# Editing a minibinder against a bacterial DUF3368 protein

The target was a bacterial DUF3368 domain-containing protein, possibly a single domain of it: MIIVCDSGPLIHLAQVNQFHLLKTFFSQLIIHQIVYEEVVSEGKNRAGEKELKEALDDGWIKIEKFLESSLLKATTKEGLSGKDSLVVALALEKKAGLFLSDDFKVRDVAANRRLSIIGTIGILTNAKLNGLIPNLKNLLDKLIEQGFHVDPQGVVYKDALKKVGEF

The starting design was a 78-residue minibinder: SEAALRERKRKLRYMLSMIIFLPDDDSKKRMLLEHYEDRELKIMLKAAKEALEKAPEEKKESIRKVIGMIEKILKARS

Predicted starting complex, target first:
Amino acid sequence: MIIVCDSGPLIHLAQVNQFHLLKTFFSQLIIHQIVYEEVVSEGKNRAGEKELKEALDDGWIKIEKFLESSLLKATTKEGLSGKDSLVVALALEKKAGLFLSDDFKVRDVAANRRLSIIGTIGILTNAKLNGLIPNLKNLLDKLIEQGFHVDPQGVVYKDALKKVGEF
Amino acid sequence: SEAALRERKRKLRYMLSMIIFLPDDDSKKRMLLEHYEDRELKIMLKAAKEALEKAPEEKKESIRKVIGMIEKILKARS
């Protein structure tokens, strides 16, 4: 199964020291070159830089940069910015079984293209369900403190906690 | 090797759990399961049946649906 990852899950899982869950659940990920540049090149000391470099050296994350121009034009027409267009177009070109993303607009465009999508909350929820983390709420609250866009009074947050029995 | 097989079974169980609890419809979940070979699907089927016995009642229906999907895929390939 081909699995393409956006920058969001790389950064957010690293922020809570759970980047290893990507290897645990997915074994291998593909990222666009622009995702590598965002995590590594755009921010010295950005969360995920060390973890991503190690994953590339170990070979369980791979970088791709070739895209079919018609898919890129299509994702751009659907309202995605340049970076986001490239990532969704890569997932479509590769016929990814799963697409890992946290951005609402990116997820919406990918869903309209029939991609199966999971974000950081879904990965952490499944980690709790499989006994890989002791507490989901603590990690979600840490992410919110660091600027993760989820409302702690909203349905996404509450449903995740309900699913693991942490209301 | 026994260690490699044990690790493969563990990763298949993690992905099975992911698929069961994805908010996707049955069609999308079946498409995900179609990515696996018969050998892998048989491992996942055994794990899903074991999980069904231990699962709380509110989770059992999601597990039963995925068991049914795996069984249909394997039957269609036989």

The site combined a hydrophobic patch, formed by the target's Phe25, Phe26, Leu98 and Ile118, with a helix bearing Asn126, Leu129 and Asn130. The target's Met1, Arg114 and Ser116 lay nearby. The binder approached mainly with its first helix, assisted by its second helix and neighbouring loops.

Every structure and outcome here came from computation, not from an assay. Each step was compared with the working design, the best one up to that point.

## Step 1: Tyr36Asn

The binder's Tyr36, in a loop, rested against the target's Met1. In simulations of the complex, the Tyr36Asn variant was predicted to bind less favorably than the working design, and it was dropped. Asn36 held no lasting contact, probably because a small polar amide offers methionine little surface to pack against.

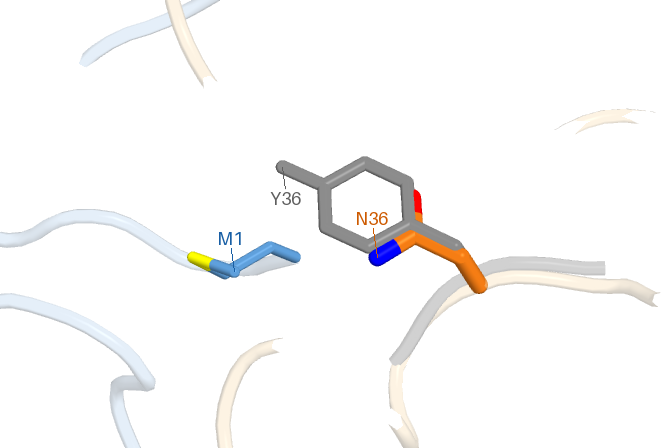
Tyr36Asn beside the target's Met1, with the old side chain gray, the new one orange and target residues blue. The close-ups each come from a single predicted structure, whose polar contacts are dashed; some don't hold up in repeat predictions, and the text doesn't count them.

## Step 2: Tyr14Trp/Leu22Val/Tyr36Glu

In the binder's first helix, Tyr14 lay among the target's Thr24, Phe25, Asn130 and Leu132, while Leu22 touched the target's Ile118. The binder's Tyr36 met the target's Met1. Predicted binding fell sharply, and the edits were discarded. No reliable pose emerged, so the contacts could not explain the loss.

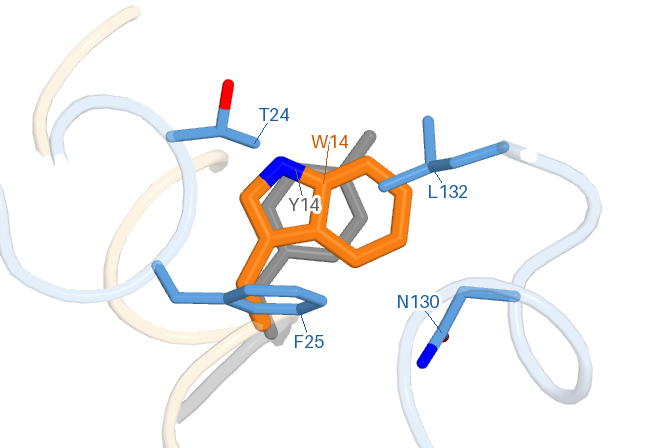
Tyr14Trp with the target's Thr24, Phe25, Asn130 and Leu132.

## Step 3: Ser17Thr/Phe21Tyr/Tyr36Phe

The binder's Ser17 hydrogen-bonded to the target's Asn130, and its Phe21 and Tyr36 leaned on the target's Leu129 and Met1, respectively. With these edits the complex was predicted to form more readily, and all three entered the working design.

Thr17 kept the hydrogen bond and added packing against the target's Leu129 and Asn130, plausibly through its extra methyl group. Tyr21 stayed on the target's Leu129 and gained a bond from its backbone to the target's Lys163, while Phe36 only grazed the target's Met1. No single edit could be credited.

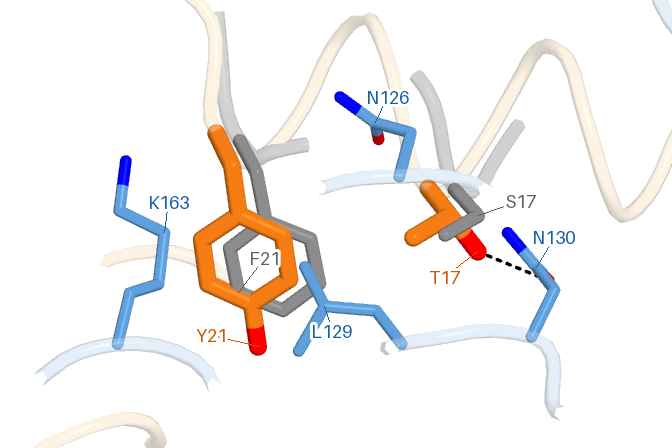
Ser17Thr/Phe21Tyr with the target's Asn126, Leu129, Asn130 and Lys163.

## Step 4: Arg13Met/Tyr14His/Asp25Ser/His35Leu

The binder's Arg13 brushed the target's Asn130, next to the pocket holding binder Tyr14. Its Asp25 formed a salt bridge with the target's Arg114, and its His35 touched the target's Met1 and Gly97. This variant was modelled as a much weaker binder and was set aside.

His14 kept the same neighbours and hydrogen-bonded to the target's Asn130, but Met13 and Ser25 made no stable contacts, and Leu35 reached only the target's Met1. The lost salt bridge and the smaller, more polar ring at position 14 may both have contributed.

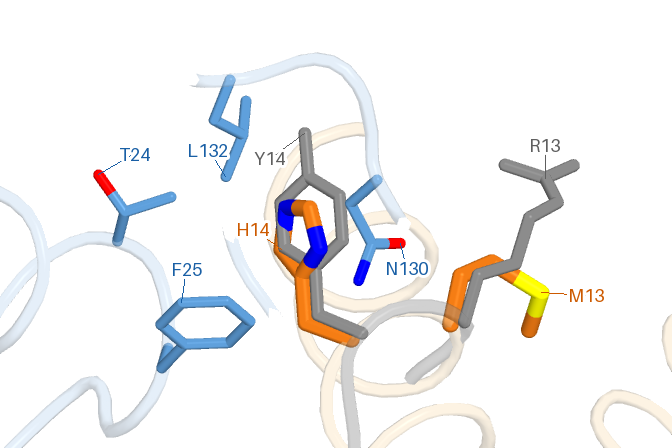
Tyr14His/Arg13Met with the target's Thr24, Phe25, Asn130 and Leu132.

## Step 5: Phe36Ile

The binder's Phe36 made only glancing contact with the target's Met1. The Phe36Ile variant was computed to bind less favorably, so phenylalanine stayed. Ile36 did pack against that methionine, although the binder's Leu32 lost the target's Gly97. Together with Tyr36Asn, this suggested that the loop preferred an aromatic ring, for reasons beyond direct contact.

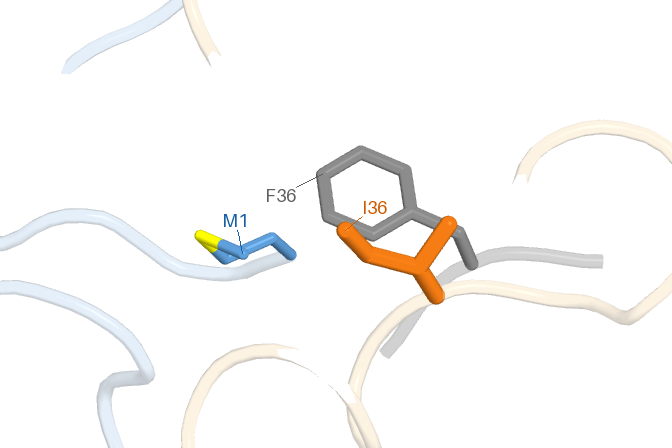
Phe36Ile beside the target's Met1.

## Step 6: Ser27Thr/Lys28Arg/Leu32Phe

In the binder's second helix, Ser27 skimmed the target's Arg114, and Lys28 lay against that arginine despite sharing its positive charge. The binder's Leu32 touched the target's Met1, Gly97 and Ser116. Computed binding went down, and the working design was unchanged.

Thr27 held no contact, Arg28 bonded through its backbone to the target's Ser116, and Phe32 additionally reached the target's Leu98. However, the binder's Asp24 and Asp25 lost their links to the target's Ser116 and Arg114. The bulkier side chains may have displaced this polar edge.

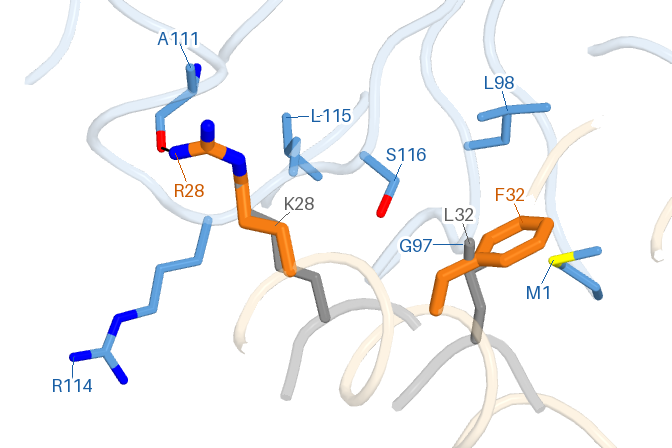
Leu32Phe/Lys28Arg with the target's Met1, Gly97, Leu98, Arg114 and Ser116.

## Step 7: Tyr14His/Tyr21Arg/Asp24Asn

The binder's Tyr14 sat by the target's Phe25 and Leu132, its Tyr21 met the target's Leu129 and Lys163, and its Asp24 hydrogen-bonded to the target's Ser116. The edited complex was expected to form far less readily, and the variant was abandoned. Its pose was too uncertain to interpret, though making two aromatic positions more polar could have cost hydrophobic packing.

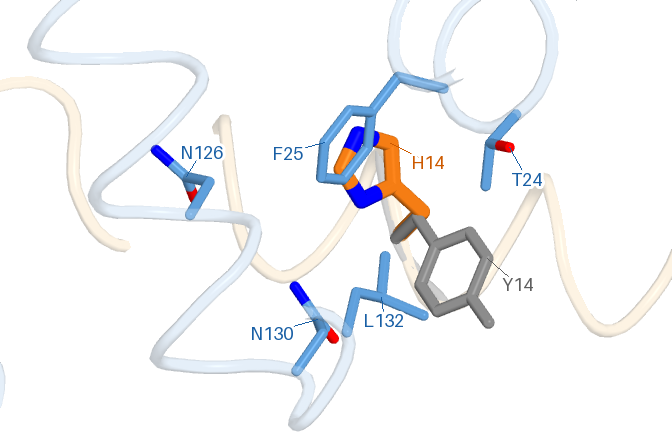
Tyr14His, laid onto the earlier design's pose, with the target's Thr24, Phe25, Asn130 and Leu132.

## Step 8: Tyr14Arg/Thr17Asn/Met18Ile/Leu32Phe

The binder's Tyr14 and Thr17 flanked the target's Asn130, its Met18 covered the target's Phe25, Phe26, Ile118 and Asn126, and its Leu32 lay by the target's Met1, Gly97 and Ser116. The variant was modelled as a far weaker binder and went no further.

Ile18 preserved methionine's partners, and Phe32 added the target's Leu98. But Arg14 no longer reached the target's Asn130 or Leu132, and Asn17 kept its hydrogen bond without the packing. Thinner coverage of this part of the site was a likely cause.

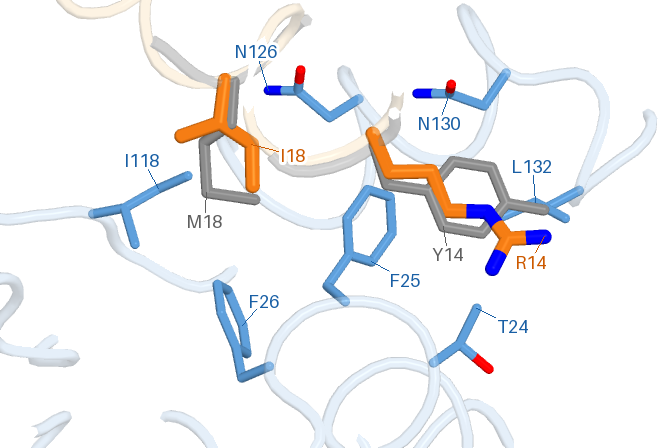
Met18Ile/Tyr14Arg with the target's Phe25, Phe26, Ile118, Asn126, Asn130 and Leu132.

## Step 9: Thr17Ser/Leu22Phe/Pro23Met/Ser27Thr

The binder's Thr17 engaged the target's Leu129 and Asn130, and its Leu22 touched the target's Ile118. Its Pro23 had no regular partner, and its Ser27 just reached the target's Arg114. The variant was predicted to bind less favorably and was not kept.

Ser17 bonded to the target's Asn126 and Asn130 but gave up its packing, while Phe22 moved to the target's Thr125, Asn126, Leu129 and Lys163. Met23 and Thr27 contributed little contact. The binder's Asp24 and Asp25 again lost their partners, so the new contacts apparently did not repay the losses.

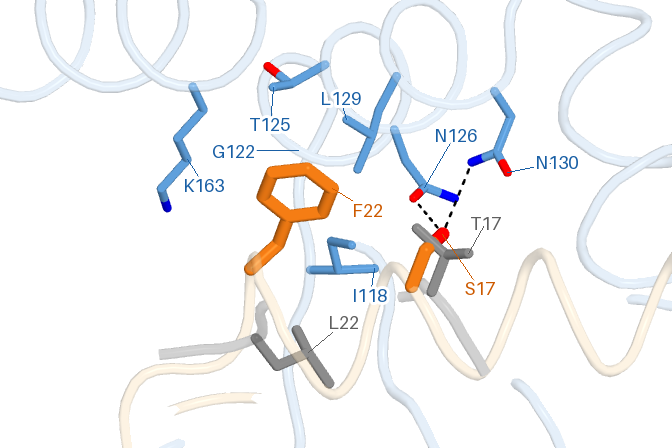
Leu22Phe/Thr17Ser with the target's Ile118, Thr125, Asn126, Leu129, Asn130 and Lys163.

## Step 10: Tyr14Phe/Tyr21Phe/Asp24Met

The binder's Tyr14 occupied its pocket by the target's Phe25, its Tyr21 rested on the target's Leu129, and its Asp24 bonded to the target's Ser116. Predicted binding stayed about level, and the working design stood.

Both phenylalanines retained the tyrosines' contacts, suggesting that the rings mattered more than the hydroxyls. Met24 packed on the target's Ile118, while the salt bridge from the binder's Asp25 disappeared, so gains and losses may have cancelled.

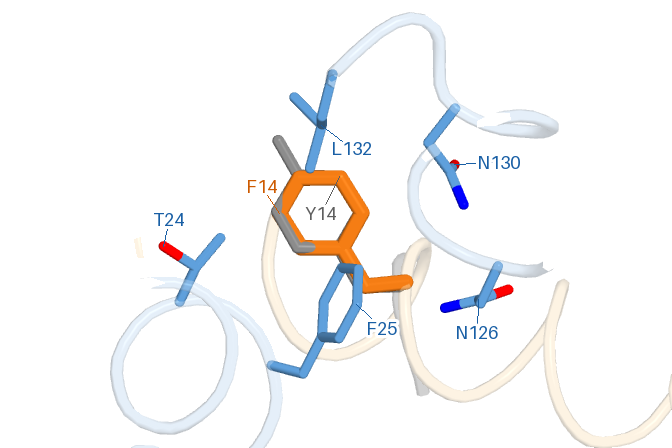
Tyr14Phe with the target's Thr24, Phe25, Asn126, Asn130 and Leu132.

## Step 11: Arg8Lys/Pro23Ala/Asp24Ser/Ser62Ala

Of these binder residues, only Asp24 had a consistent partner, the target's Ser116. The edited complex was predicted to form more readily, and the variant became the working design.

None of the new side chains held a target contact, and the binder's Asp25 lost its salt bridge. Yet the binder's Tyr14 and Thr17 gained contacts with the target's Asn126, and its Lys11 bonded to the backbone of the target's Phe26. Altering the loop at positions 23 and 24 perhaps let the first helix settle differently, but the edits were not tested apart.

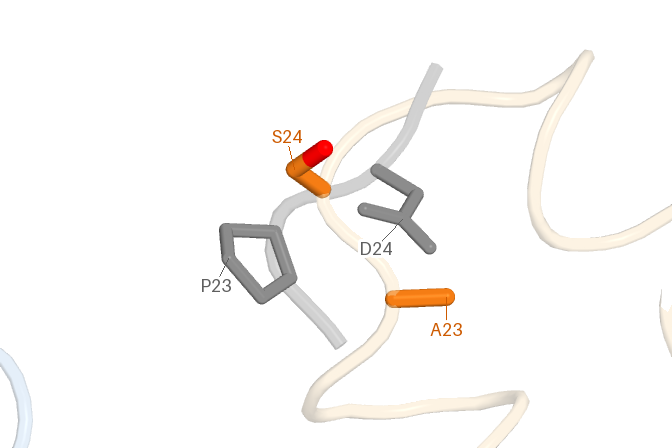
Asp24Ser/Pro23Ala, with the old binder laid onto the new pose and no target residue close enough to draw.

## Step 12: Tyr14His/Leu22Pro/Leu32Pro

The binder's Tyr14 remained in its pocket, its Leu22 now lay along the target's Gly122, Thr125 and Asn126, and its Leu32 touched the target's Ser116. This variant was a much weaker predicted binder and was rejected.

The pose shifted, His14 lost the target's Thr24 and Leu132, and Pro22 had only a backbone bond to the target's Lys163. Pro32 kept its contact. Proline cannot donate a helical backbone hydrogen bond, so both helices may have been distorted.

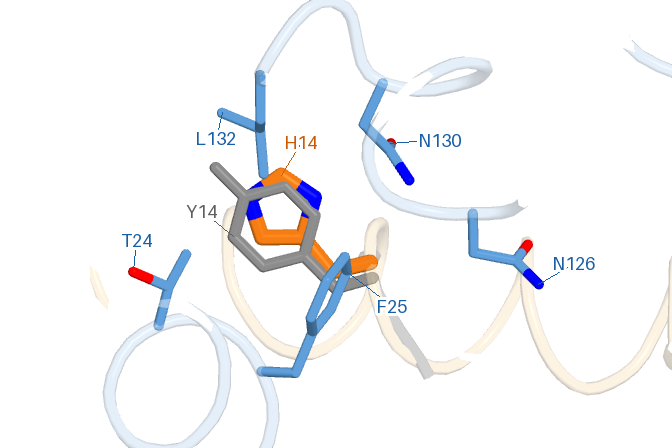
Tyr14His with the target's Thr24, Phe25, Asn126, Asn130 and Leu132.

## Step 13: Lys11Met/Leu22Gln/Met31His/His35Arg

The binder's Lys11 hydrogen-bonded to the backbone of the target's Lys23, Thr24 and Phe26, and its Leu22 lay along the target's helix at Gly122. Its Met31 touched the target's Arg114, and its His35 the target's Met1 and Gly97. From simulations of the complex, the variant was expected to bind far less favorably, and it was dropped.

Gln22, His31 and Arg35 bonded to the target's backbone at Gly122, Arg114 and Lys95, respectively. Met11, however, merely touched the target's Ser27. Lysine's charged amine suits a cluster of backbone carbonyls, and removing it plausibly outweighed the new bonds.

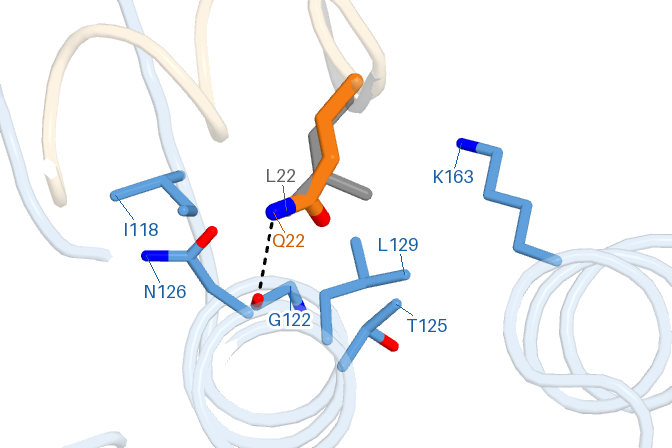
Leu22Gln with the target's Gly122, Thr125 and Asn126.

## Step 14: Lys9Glu/Tyr14Met/Thr17Met

The binder's Lys9 had no steady partner, whereas its Tyr14 and Thr17 both engaged the target's Asn126 and Asn130. Modelled binding dropped steeply, and the edits were not carried forward.

Glu9 stayed out of contact, Met14 kept only the target's Thr24 and Phe25, and Met17 only the target's Leu129. Neither methionine held the asparagines, which suggested that hydrophobicity alone did not suffice here.

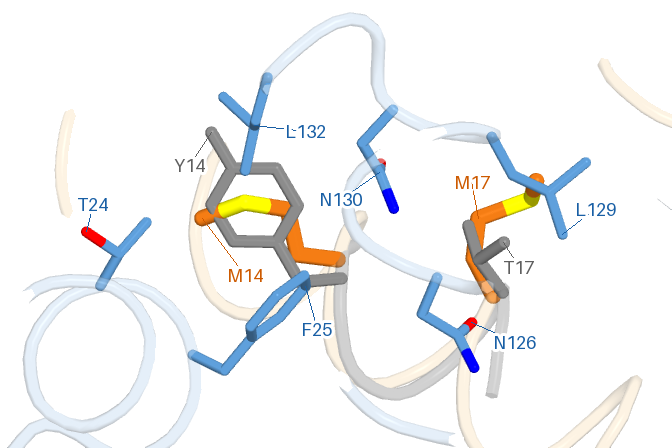
Tyr14Met/Thr17Met with the target's Thr24, Phe25, Asn126, Leu129 and Asn130.

## Step 15: Tyr14His/Met15Asp/Leu22Ile

The binder's Tyr14 and Met15 rested on the target's Phe25 and Phe26, respectively, and its Leu22 on the target's Gly122, Thr125 and Asn126. The complex was computed to form much less readily, leaving the working design in place. There was no dependable pose to inspect, but aspartate would put a charge against a hydrophobic patch, which is usually costly.

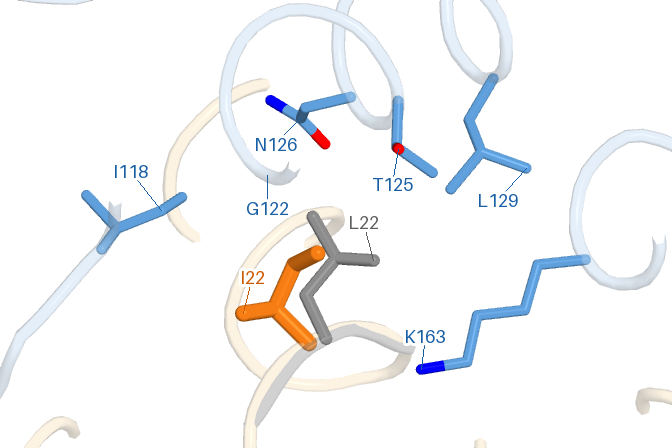
Leu22Ile, laid onto the earlier design's pose, with the target's Gly122, Thr125 and Asn126.

## Step 16: Leu33Lys

Leu33, in the binder's second helix, had no persistent contact with the target. The Leu33Lys variant was predicted to be a stronger binder and was adopted.

Lys33 made no lasting contact either. Instead, the binder's Ser27 bonded to the target's Ser116 and its Arg30 to the backbone of the target's Arg114, while its Met31 and Leu32 lost earlier contacts. The effect seemed indirect, perhaps a repositioning of the second helix.

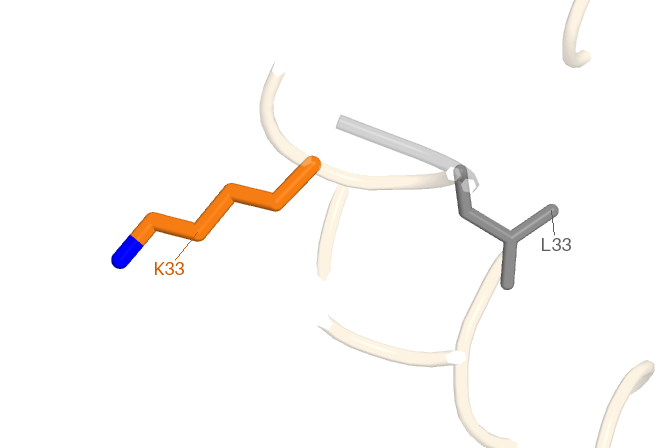
Leu33Lys, with the old binder laid onto the new pose and no target residue close enough to draw.

## The final design

The best design carried Arg8Lys/Ser17Thr/Phe21Tyr/Pro23Ala/Asp24Ser/Leu33Lys/Tyr36Phe/Ser62Ala. It had a confidently modelled interface and was predicted to bind far better than the starting design.

Its sequence was: SEAALREKKRKLRYMLTMIIYLASDDSKKRMLKEHFEDRELKIMLKAAKEALEKAPEEKKEAIRKVIGMIEKILKARS

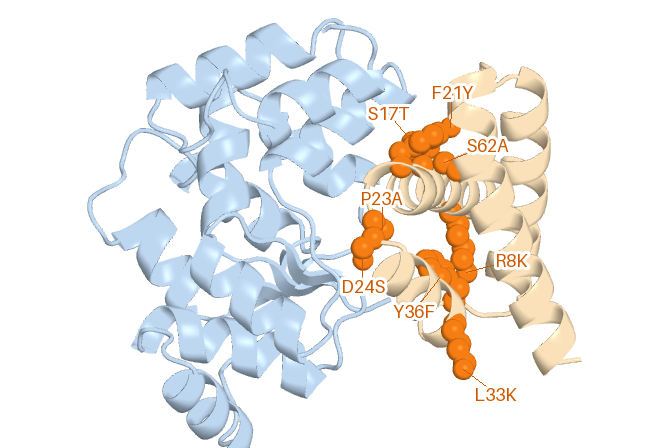
The final complex, with the target pale blue, the binder pale orange and side chains that differ from the start as orange spheres.

## What this target wants from a binder

The predictions favored an interface carried by the binder's first helix. That meant lysine at position 11 for the target's backbone carbonyls, and tyrosine or phenylalanine at 14 and 21 against the target's Phe25 and Leu129, respectively. Threonine at 17 both packed and hydrogen-bonded at the target's Asn130. Hydrophobic Met15 and Met18 covered the target's Phe26, and the binder's Leu22 lay along the target's helix.

At the edge, the models favored an aromatic ring at binder position 36, near the target's Met1, and lysine over leucine at 33. In the final model, the binder's Asp26, Ser27 and Arg30 supplied polar partners for the target's Arg114 and Ser116.

The predictions argued against histidine, arginine, methionine or tryptophan at binder position 14, aspartate at 15, prolines within the helices, and replacing Lys11 or Leu22. Those edits always came in groups, so these warnings remain inferences.